# A nanobody against an HTH luxR-type protein

The binder covers a surface of helices and adjoining loops, where nonpolar side chains lie among charged and polar ones. This surface belongs to an HTH luxR-type domain-containing protein from unclassified Candidatus Gastranaerophilales.

Target sequence: MLGHEITNVKRENSKSILTGRELEYLSLASIGCENKMIGTILTVSKATVKKTFETVFVKLHARNRAHAVTIAFVHNILSEEIIRNITDKYSEKLQKYFYQD

Starting nanobody: QVQLQESGGGLVQAGGSLRLSCATSTHLSYRFSVAWFRQAPGKEREFVAVLELIYNIADYANSVKNRFTISRDNAKNTVYLQMNSLKPEDTAVYYCAASRHDNGGYGPEDYDNWGQGTQVTVSS

Folding the sequences together gives this model.
Amino acid sequence: MLGHEITNVKRENSKSILTGRELEYLSLASIGCENKMIGTILTVSKATVKKTFETVFVKLHARNRAHAVTIAFVHNILSEEIIRNITDKYSEKLQKYFYQD
Amino acid sequence: QVQLQESGGGLVQAGGSLRLSCATSTHLSYRFSVAWFRQAPGKEREFVAVLELIYNIADYANSVKNRFTISRDNAKNTVYLQMNSLKPEDTAVYYCAASRHDNGGYGPEDYDNWGQGTQVTVSS
């Protein structure tokens, strides 16, 4: 009984499981950004990044970052379109970090 | 300027359903939010629903929660309001609105582009 409800994550009509800001963290992680890079892109401390992911893991019943990304995709909390929107929003900073000229 | 055109209004019996459409003149980028407001006779325009396009996150007025659903069809430049379990109290002119801010607001003052409205009348 205790375990069967831990993984029941789904999106409801009236609200999202994750906030928009939490989706930004998870989206950047999904494209390979580590905590230091996420902190720079979102203008937050590395400690804040770590704490935010702990909250995301609780909300998604995830054991780690890879599991969180998978859960979010399976339940349509995250999508290719959302990741594209967020990476475009931060494209200038992402270019500096991945594709320095 | 983005032009918005509502359609799908009409007369429906209580308990019935309608789907409103809001066609936009251009594809709205993720930086926009789209909302539905309504105005009953003698009342001020009130918030119904909002969709933040960047996150695909919706929010609703308490009076319509679990009965109305806002959604978007990217292929048709159209935002929908599906209205189920309609009540006479839902009778109003429904307006769609767009804001160039990715976080949608709950007040009419947060929106700078408006449609002309479509009448929904729910009879008992």

All structures and binding effects here come from computed models of the complex, not from measurements. Each candidate makes two replacements in the best design so far. Target residues are always marked as such; all others belong to the binder.

## CDR2 and its neighbours

Problem: Could p.Ile57Phe with p.Ala58Thr weaken the interaction with the target?

Solution: Yes, the pair is predicted to weaken it greatly. In CDR2, Ile57 rests against target Ser16 and Leu23, while Ala58 only grazes the surface. The candidate has no reliable placement. A bulky ring may fit poorly at position 57, but either replacement could be responsible.

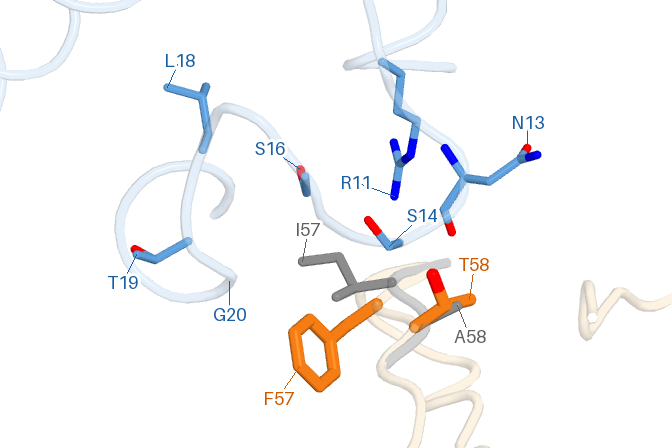
Replacements p.Ile57Phe and p.Ala58Thr are overlaid on the earlier pose near target Ser14 and Ser16, with old side chains gray, new ones orange and target residues blue. Each close-up shows one of several predicted models, with close polar atoms joined by dashes; the text follows the consensus of the predictions, so the two can differ.

Problem: Is my colleague right that p.Ile54Phe with p.Asp102Thr makes binding poorer?

Solution: Yes, predicted binding is far poorer. Ile54 makes a backbone hydrogen bond to target Asn85, and Asp102 in CDR3 brushes target Lys89. Afterwards no convincing complex forms, perhaps because the ring crowds the helix or a negative charge near the lysine is lost.

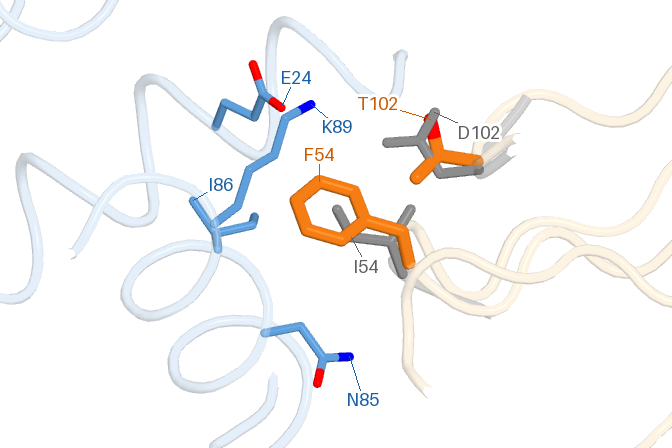
Replacements p.Ile54Phe and p.Asp102Thr are overlaid on the earlier pose near target Asn85 and Lys89.

Problem: If p.Tyr55Ser and p.Asp102Glu were the only differences, would binding remain the same?

Solution: No, it is expected to fall sharply. Tyr55 lies against target Gly20, Leu23, Glu24 and Ile86, and hydrogen-bonds to that glutamate. The candidate's pose is uncertain. Serine is probably too short to span these helices, although lengthening residue 102 may also matter.

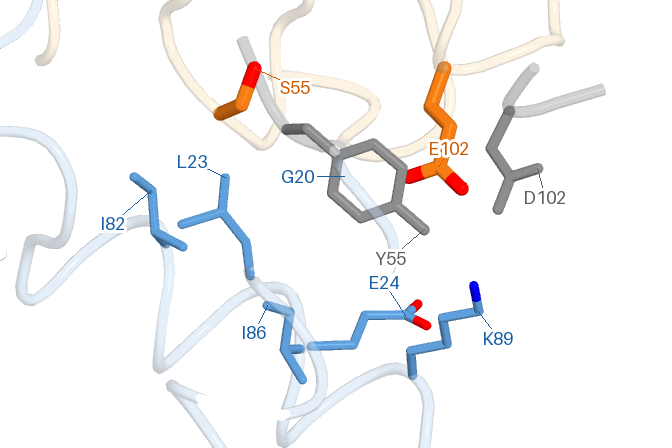
Replacements p.Tyr55Ser and p.Asp102Glu appear with target Leu23, Glu24, Ile86 and Lys89.

## CDR1 and CDR2 along the target helices

Problem: Rank p.Tyr30Ser with p.Ala58Thr against the best design so far: which binds more strongly?

Solution: The starting design does, by a wide predicted margin. Tyr30 in CDR1 lies along target Asn85, Asp88 and Lys89, hydrogen-bonding to the aspartate and the lysine's backbone. The candidate cannot be placed reliably. Serine's short reach is a plausible cause, though Thr58 also features in an earlier loss.

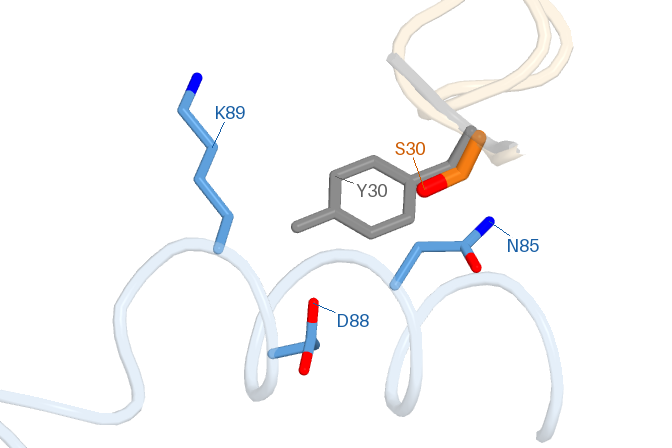
Replacement p.Tyr30Ser is overlaid on the earlier pose beside target Asn85, Asp88 and Lys89.

Problem: Should I prioritize p.Tyr30Glu with p.Ile57His when choosing binders to make?

Solution: No, computed binding falls steeply, and no dependable pose emerges. Glutamate would put a negative charge where Tyr30 bonds to target Asp88, and histidine would bring polarity toward target Leu23. Either could hurt.

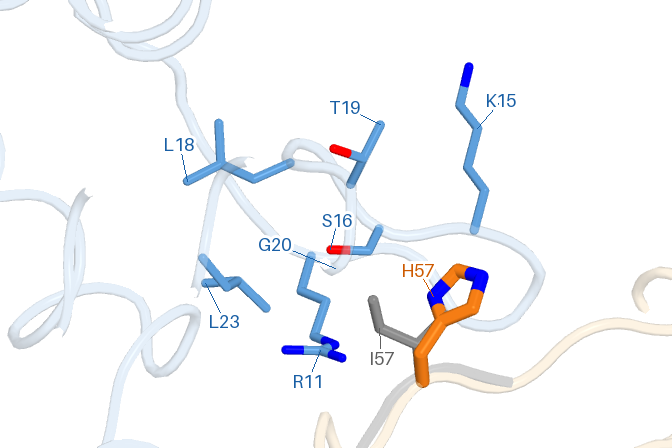
Replacement p.Ile57His is overlaid on the earlier pose near target Ser16, Thr19 and Leu23.

Problem: If we swap in p.Phe32Tyr and p.Asn56Leu, does the binder hold on any differently?

Solution: Yes, it is predicted to hold on better, and both replacements carry forward. Asn56 makes a backbone hydrogen bond to target Arg11, whereas Leu56 nestles against target Glu81 and Ile82. Leu53 also gains a backbone hydrogen bond to target Asn85. Nonpolar packing plausibly helps, but residue 32, without lasting contact in either form, could contribute indirectly.

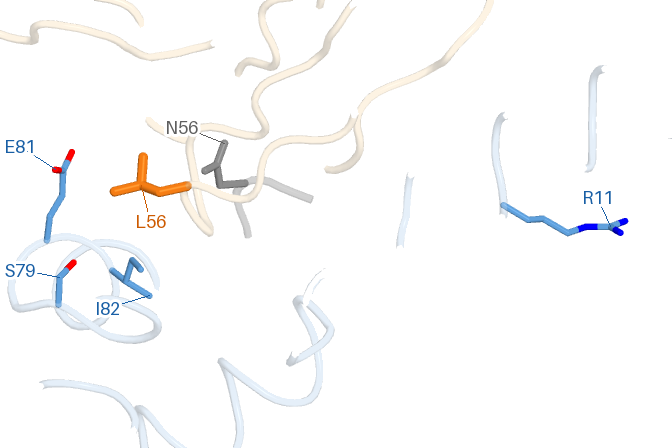
Replacement p.Asn56Leu appears with target Arg11, Glu81 and Ile82.

Problem: Could p.Tyr30Leu with p.Tyr106Ser weaken the interaction?

Solution: Yes, a large loss is predicted, with no trustworthy pose. Leucine cannot reproduce the side-chain hydrogen bonds from Tyr30 to target Asp88 and Lys89. Tyr106 makes no persistent target contact, though it might support CDR3.

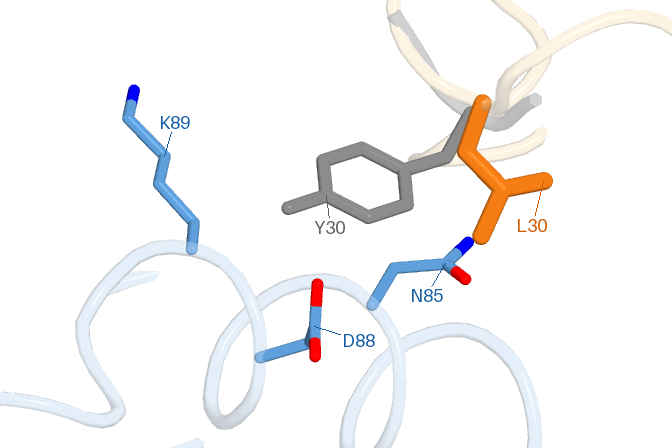
Replacement p.Tyr30Leu is overlaid on the earlier pose beside target Asn85, Asp88 and Lys89.

Problem: Is my colleague right that p.Tyr30Leu with p.Asp59Ser makes binding poorer?

Solution: Yes, modelled binding is much poorer. Of the tyrosine's partners, Leu30 keeps only target Asn85, and Ser59 lacks the hydrogen bond that Asp59 makes to target Ser14. The binder shifts, separating Tyr55 from target Leu23 and breaking a salt bridge between framework Arg72 and target Glu81. Nonpolar bulk alone seems insufficient at position 30.

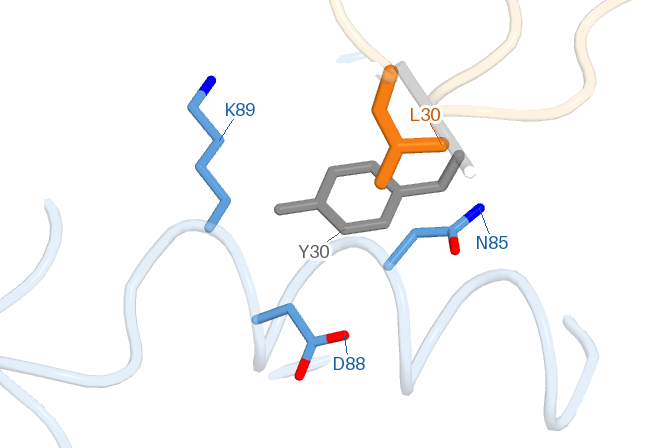
Replacement p.Tyr30Leu appears with target Asn85, Asp88 and Lys89.

Problem: If p.Ile54Thr and p.Tyr106Lys were the only differences, would binding remain the same?

Solution: No, it is expected to decrease. Thr54 retains the backbone bond to target Asn85 but loses isoleucine's packing against target Lys89, whose hydrocarbon stem may prefer a larger, nonpolar neighbour. Tyr55 gains a hydrogen bond to that lysine, while Tyr30 loses its bond to target Asp88. Neither version of residue 106 steadily meets the target.

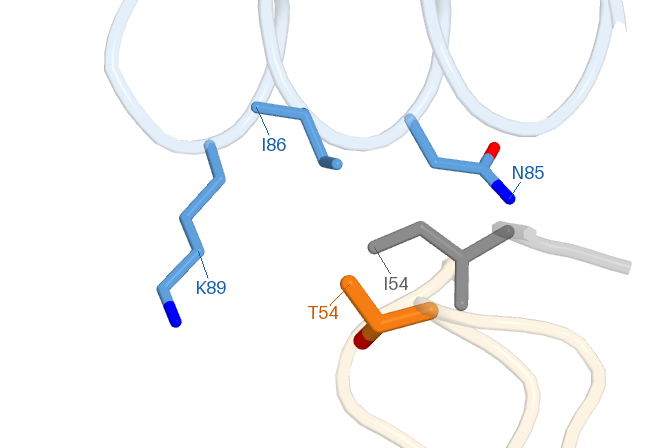
Replacement p.Ile54Thr appears with target Asn85, Ile86 and Lys89.

## The interface rim and CDR3

Problem: Rank p.Glu52Gln with p.Ala58Glu against the best design so far: which binds more strongly?

Solution: The candidate is predicted to be stronger, and both replacements are kept. Residue 52 has no stable contact before or after, and residue 58 goes from none to grazing target Ser16. Elsewhere, Asp102 gains a salt bridge to target Lys89, so the benefit may be indirect.

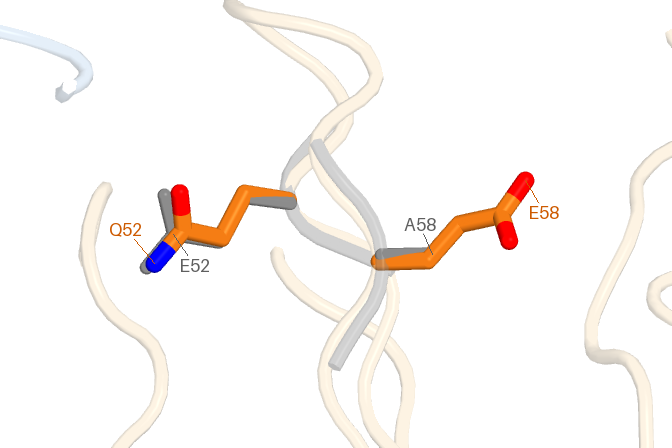
Replacements p.Glu52Gln and p.Ala58Glu appear with no target residue close enough to draw.

Problem: Should I prioritize p.Ser99Val with p.His101Ser?

Solution: Yes, predicted binding rises, making this the best design so far. Neither CDR3 position steadily touches the target, before or after. The pose shifts and brings Asp102 near target Glu24, normally an unfavorable meeting of like charges. The contacts do not explain this gain.

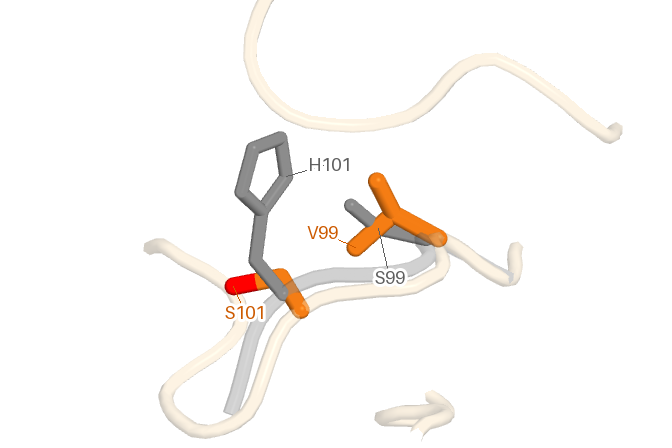
Replacements p.Ser99Val and p.His101Ser appear with the old binder overlaid on the new pose and no target residue nearby.

## CDR2 and the central helical surface

Problem: If we swap in p.Tyr55Asp and p.Asp59Ser, does the binder hold on any differently?

Solution: Yes, it loses much of its predicted hold. Asp55 merely skims target Gly20, Leu23 and Ile82, lacking tyrosine's packing and its hydrogen bond to target Glu24. Ser59 brushes target Ser14, which Asp59 no longer holds at this stage. The binder moves, and Leu56 leaves target Glu81. A short acid probably suits this partly nonpolar, partly acidic site poorly.

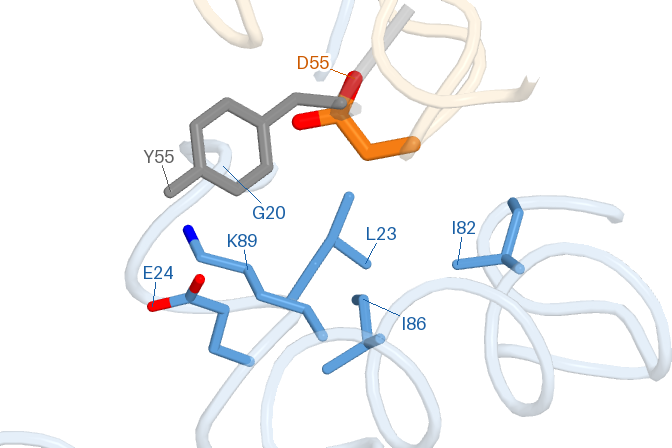
Replacement p.Tyr55Asp appears with target Gly20, Leu23, Glu24 and Ile82.

Problem: Could p.Arg31Met with p.Leu53Ala weaken the interaction?

Solution: Yes, severe weakening is predicted, and the pose becomes uncertain. Arg31 has no lasting target contact, and Leu53 bonds to target Asn85 through backbone atoms that alanine also has. Direct contacts therefore explain little; these side chains may support loop shape.

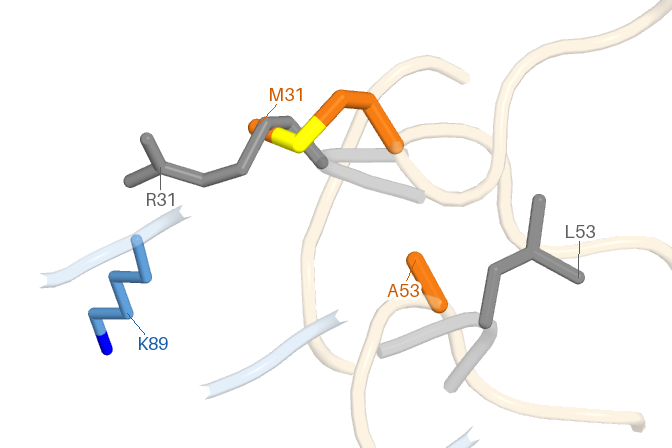
Replacements p.Arg31Met and p.Leu53Ala appear with target Lys89.

Problem: Is my colleague right that p.Ile54Val with p.Asp59Asn makes binding poorer?

Solution: Yes, computed binding is poorer. Like threonine, Val54 keeps the backbone bond to target Asn85 but loses the packing against target Lys89. The pose shifts and Tyr55 leaves target Leu23, while residue 59 stays without steady contact. Since valine is nonpolar, isoleucine's extra reach may be what matters.

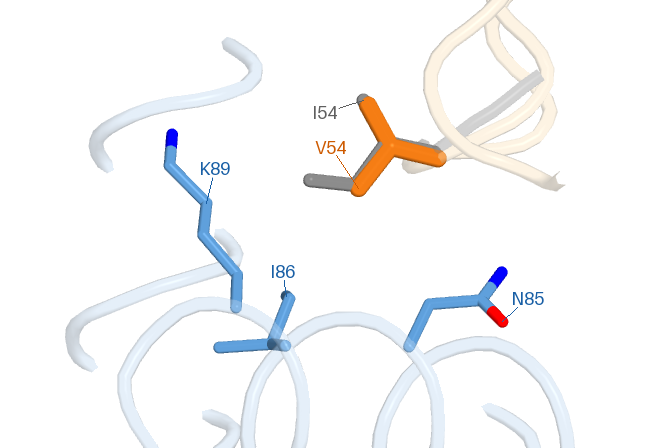
Replacement p.Ile54Val appears with target Asn85, Ile86 and Lys89.

Problem: If p.Leu53Ala and p.Leu56Gln were the only differences, would binding remain the same?

Solution: No, it is expected to drop greatly, and no credible pose remains. Glutamine makes polar the side chain lying against target Glu81 and Ile82, while alanine might loosen the backbone that meets target Asn85. Their effects cannot be separated.

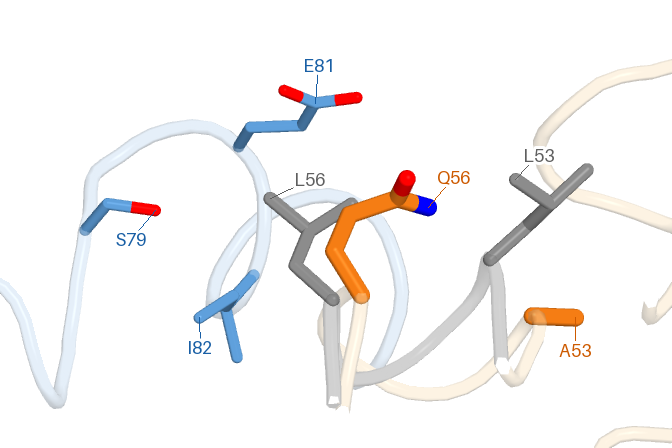
Replacements p.Leu53Ala and p.Leu56Gln are overlaid on the earlier pose near target Glu81 and Ile82.

Problem: Rank p.Tyr30Lys with p.Ile57Arg against the best design so far: which binds more strongly?

Solution: The best design so far is predicted to be stronger. Lys30 still touches target Asn85 but trades target Asp88 and Lys89 for a salt bridge to target Glu81. Arg57 retains isoleucine's contact with target Thr19, loses target Leu23, and hydrogen-bonds to the backbone of target Ser16 and Leu18. As the binder shifts, Ile54 settles against target Asn85, but Leu53 loses its hydrogen bond and Arg72 its salt bridge. The new contacts apparently do not repay the losses.

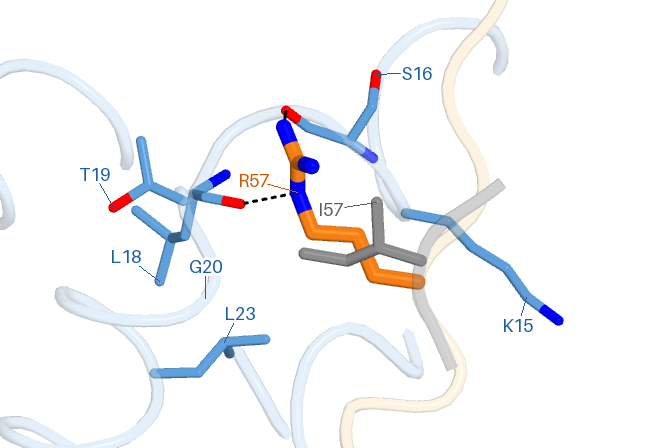
Replacement p.Ile57Arg appears with target Ser16, Leu18, Thr19 and Leu23.

Problem: Should I prioritize p.Leu53Gln with p.Tyr55Asp?

Solution: No, predicted binding falls sharply, and the candidate has no reliable placement. Aspartate again removes the ring between target Leu23 and Ile86 and may repel target Glu24. Gln53 could also disturb the backbone bond to target Asn85.

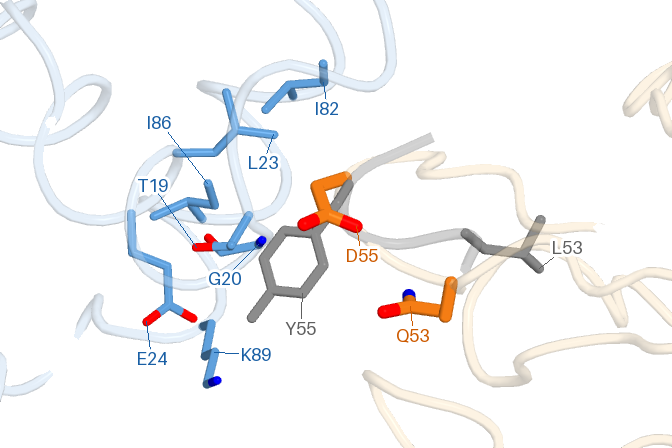
Replacements p.Leu53Gln and p.Tyr55Asp are overlaid on the earlier pose near target Leu23, Glu24 and Ile86.

## The whole interface

The best design overall carries p.Phe32Tyr, p.Glu52Gln, p.Asn56Leu, p.Ala58Glu, p.Ser99Val and p.His101Ser. It is predicted to bind far better than the start, with a confidently modelled interface.

Final sequence: QVQLQESGGGLVQAGGSLRLSCATSTHLSYRYSVAWFRQAPGKEREFVAVLQLIYLIEDYANSVKNRFTISRDNAKNTVYLQMNSLKPEDTAVYYCAAVRSDNGGYGPEDYDNWGQGTQVTVSS

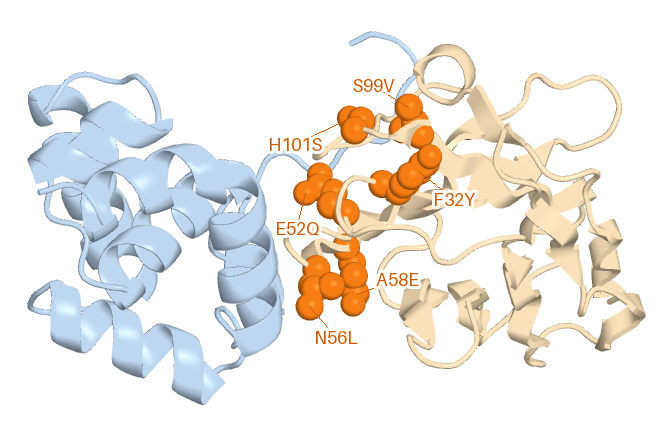
The final complex shows the target in pale blue, the binder in pale orange and the changed side chains as orange spheres.

The predictions favor tyrosines that both pack and hydrogen-bond: Tyr30 beside target Asp88 and Lys89, and Tyr55 among target Leu23, Glu24 and Ile86. Around Tyr55 they favor sizeable aliphatic side chains, with Ile54 against target Lys89, Leu56 against target Glu81 and Ile82, and Ile57 against target Thr19 and Leu23. Backbone bonds from Leu53 and Ile54 to target Asn85 complete the interface, along with salt bridges from Arg72 to target Glu81 and from Asp102 to target Lys89.

Because the replacements come in pairs, single-position preferences remain inferences. With that caution, the predictions argue against removing either tyrosine, shrinking residue 53 or 54, placing rings at 54 or 57, or making the aliphatic residues of CDR2 polar.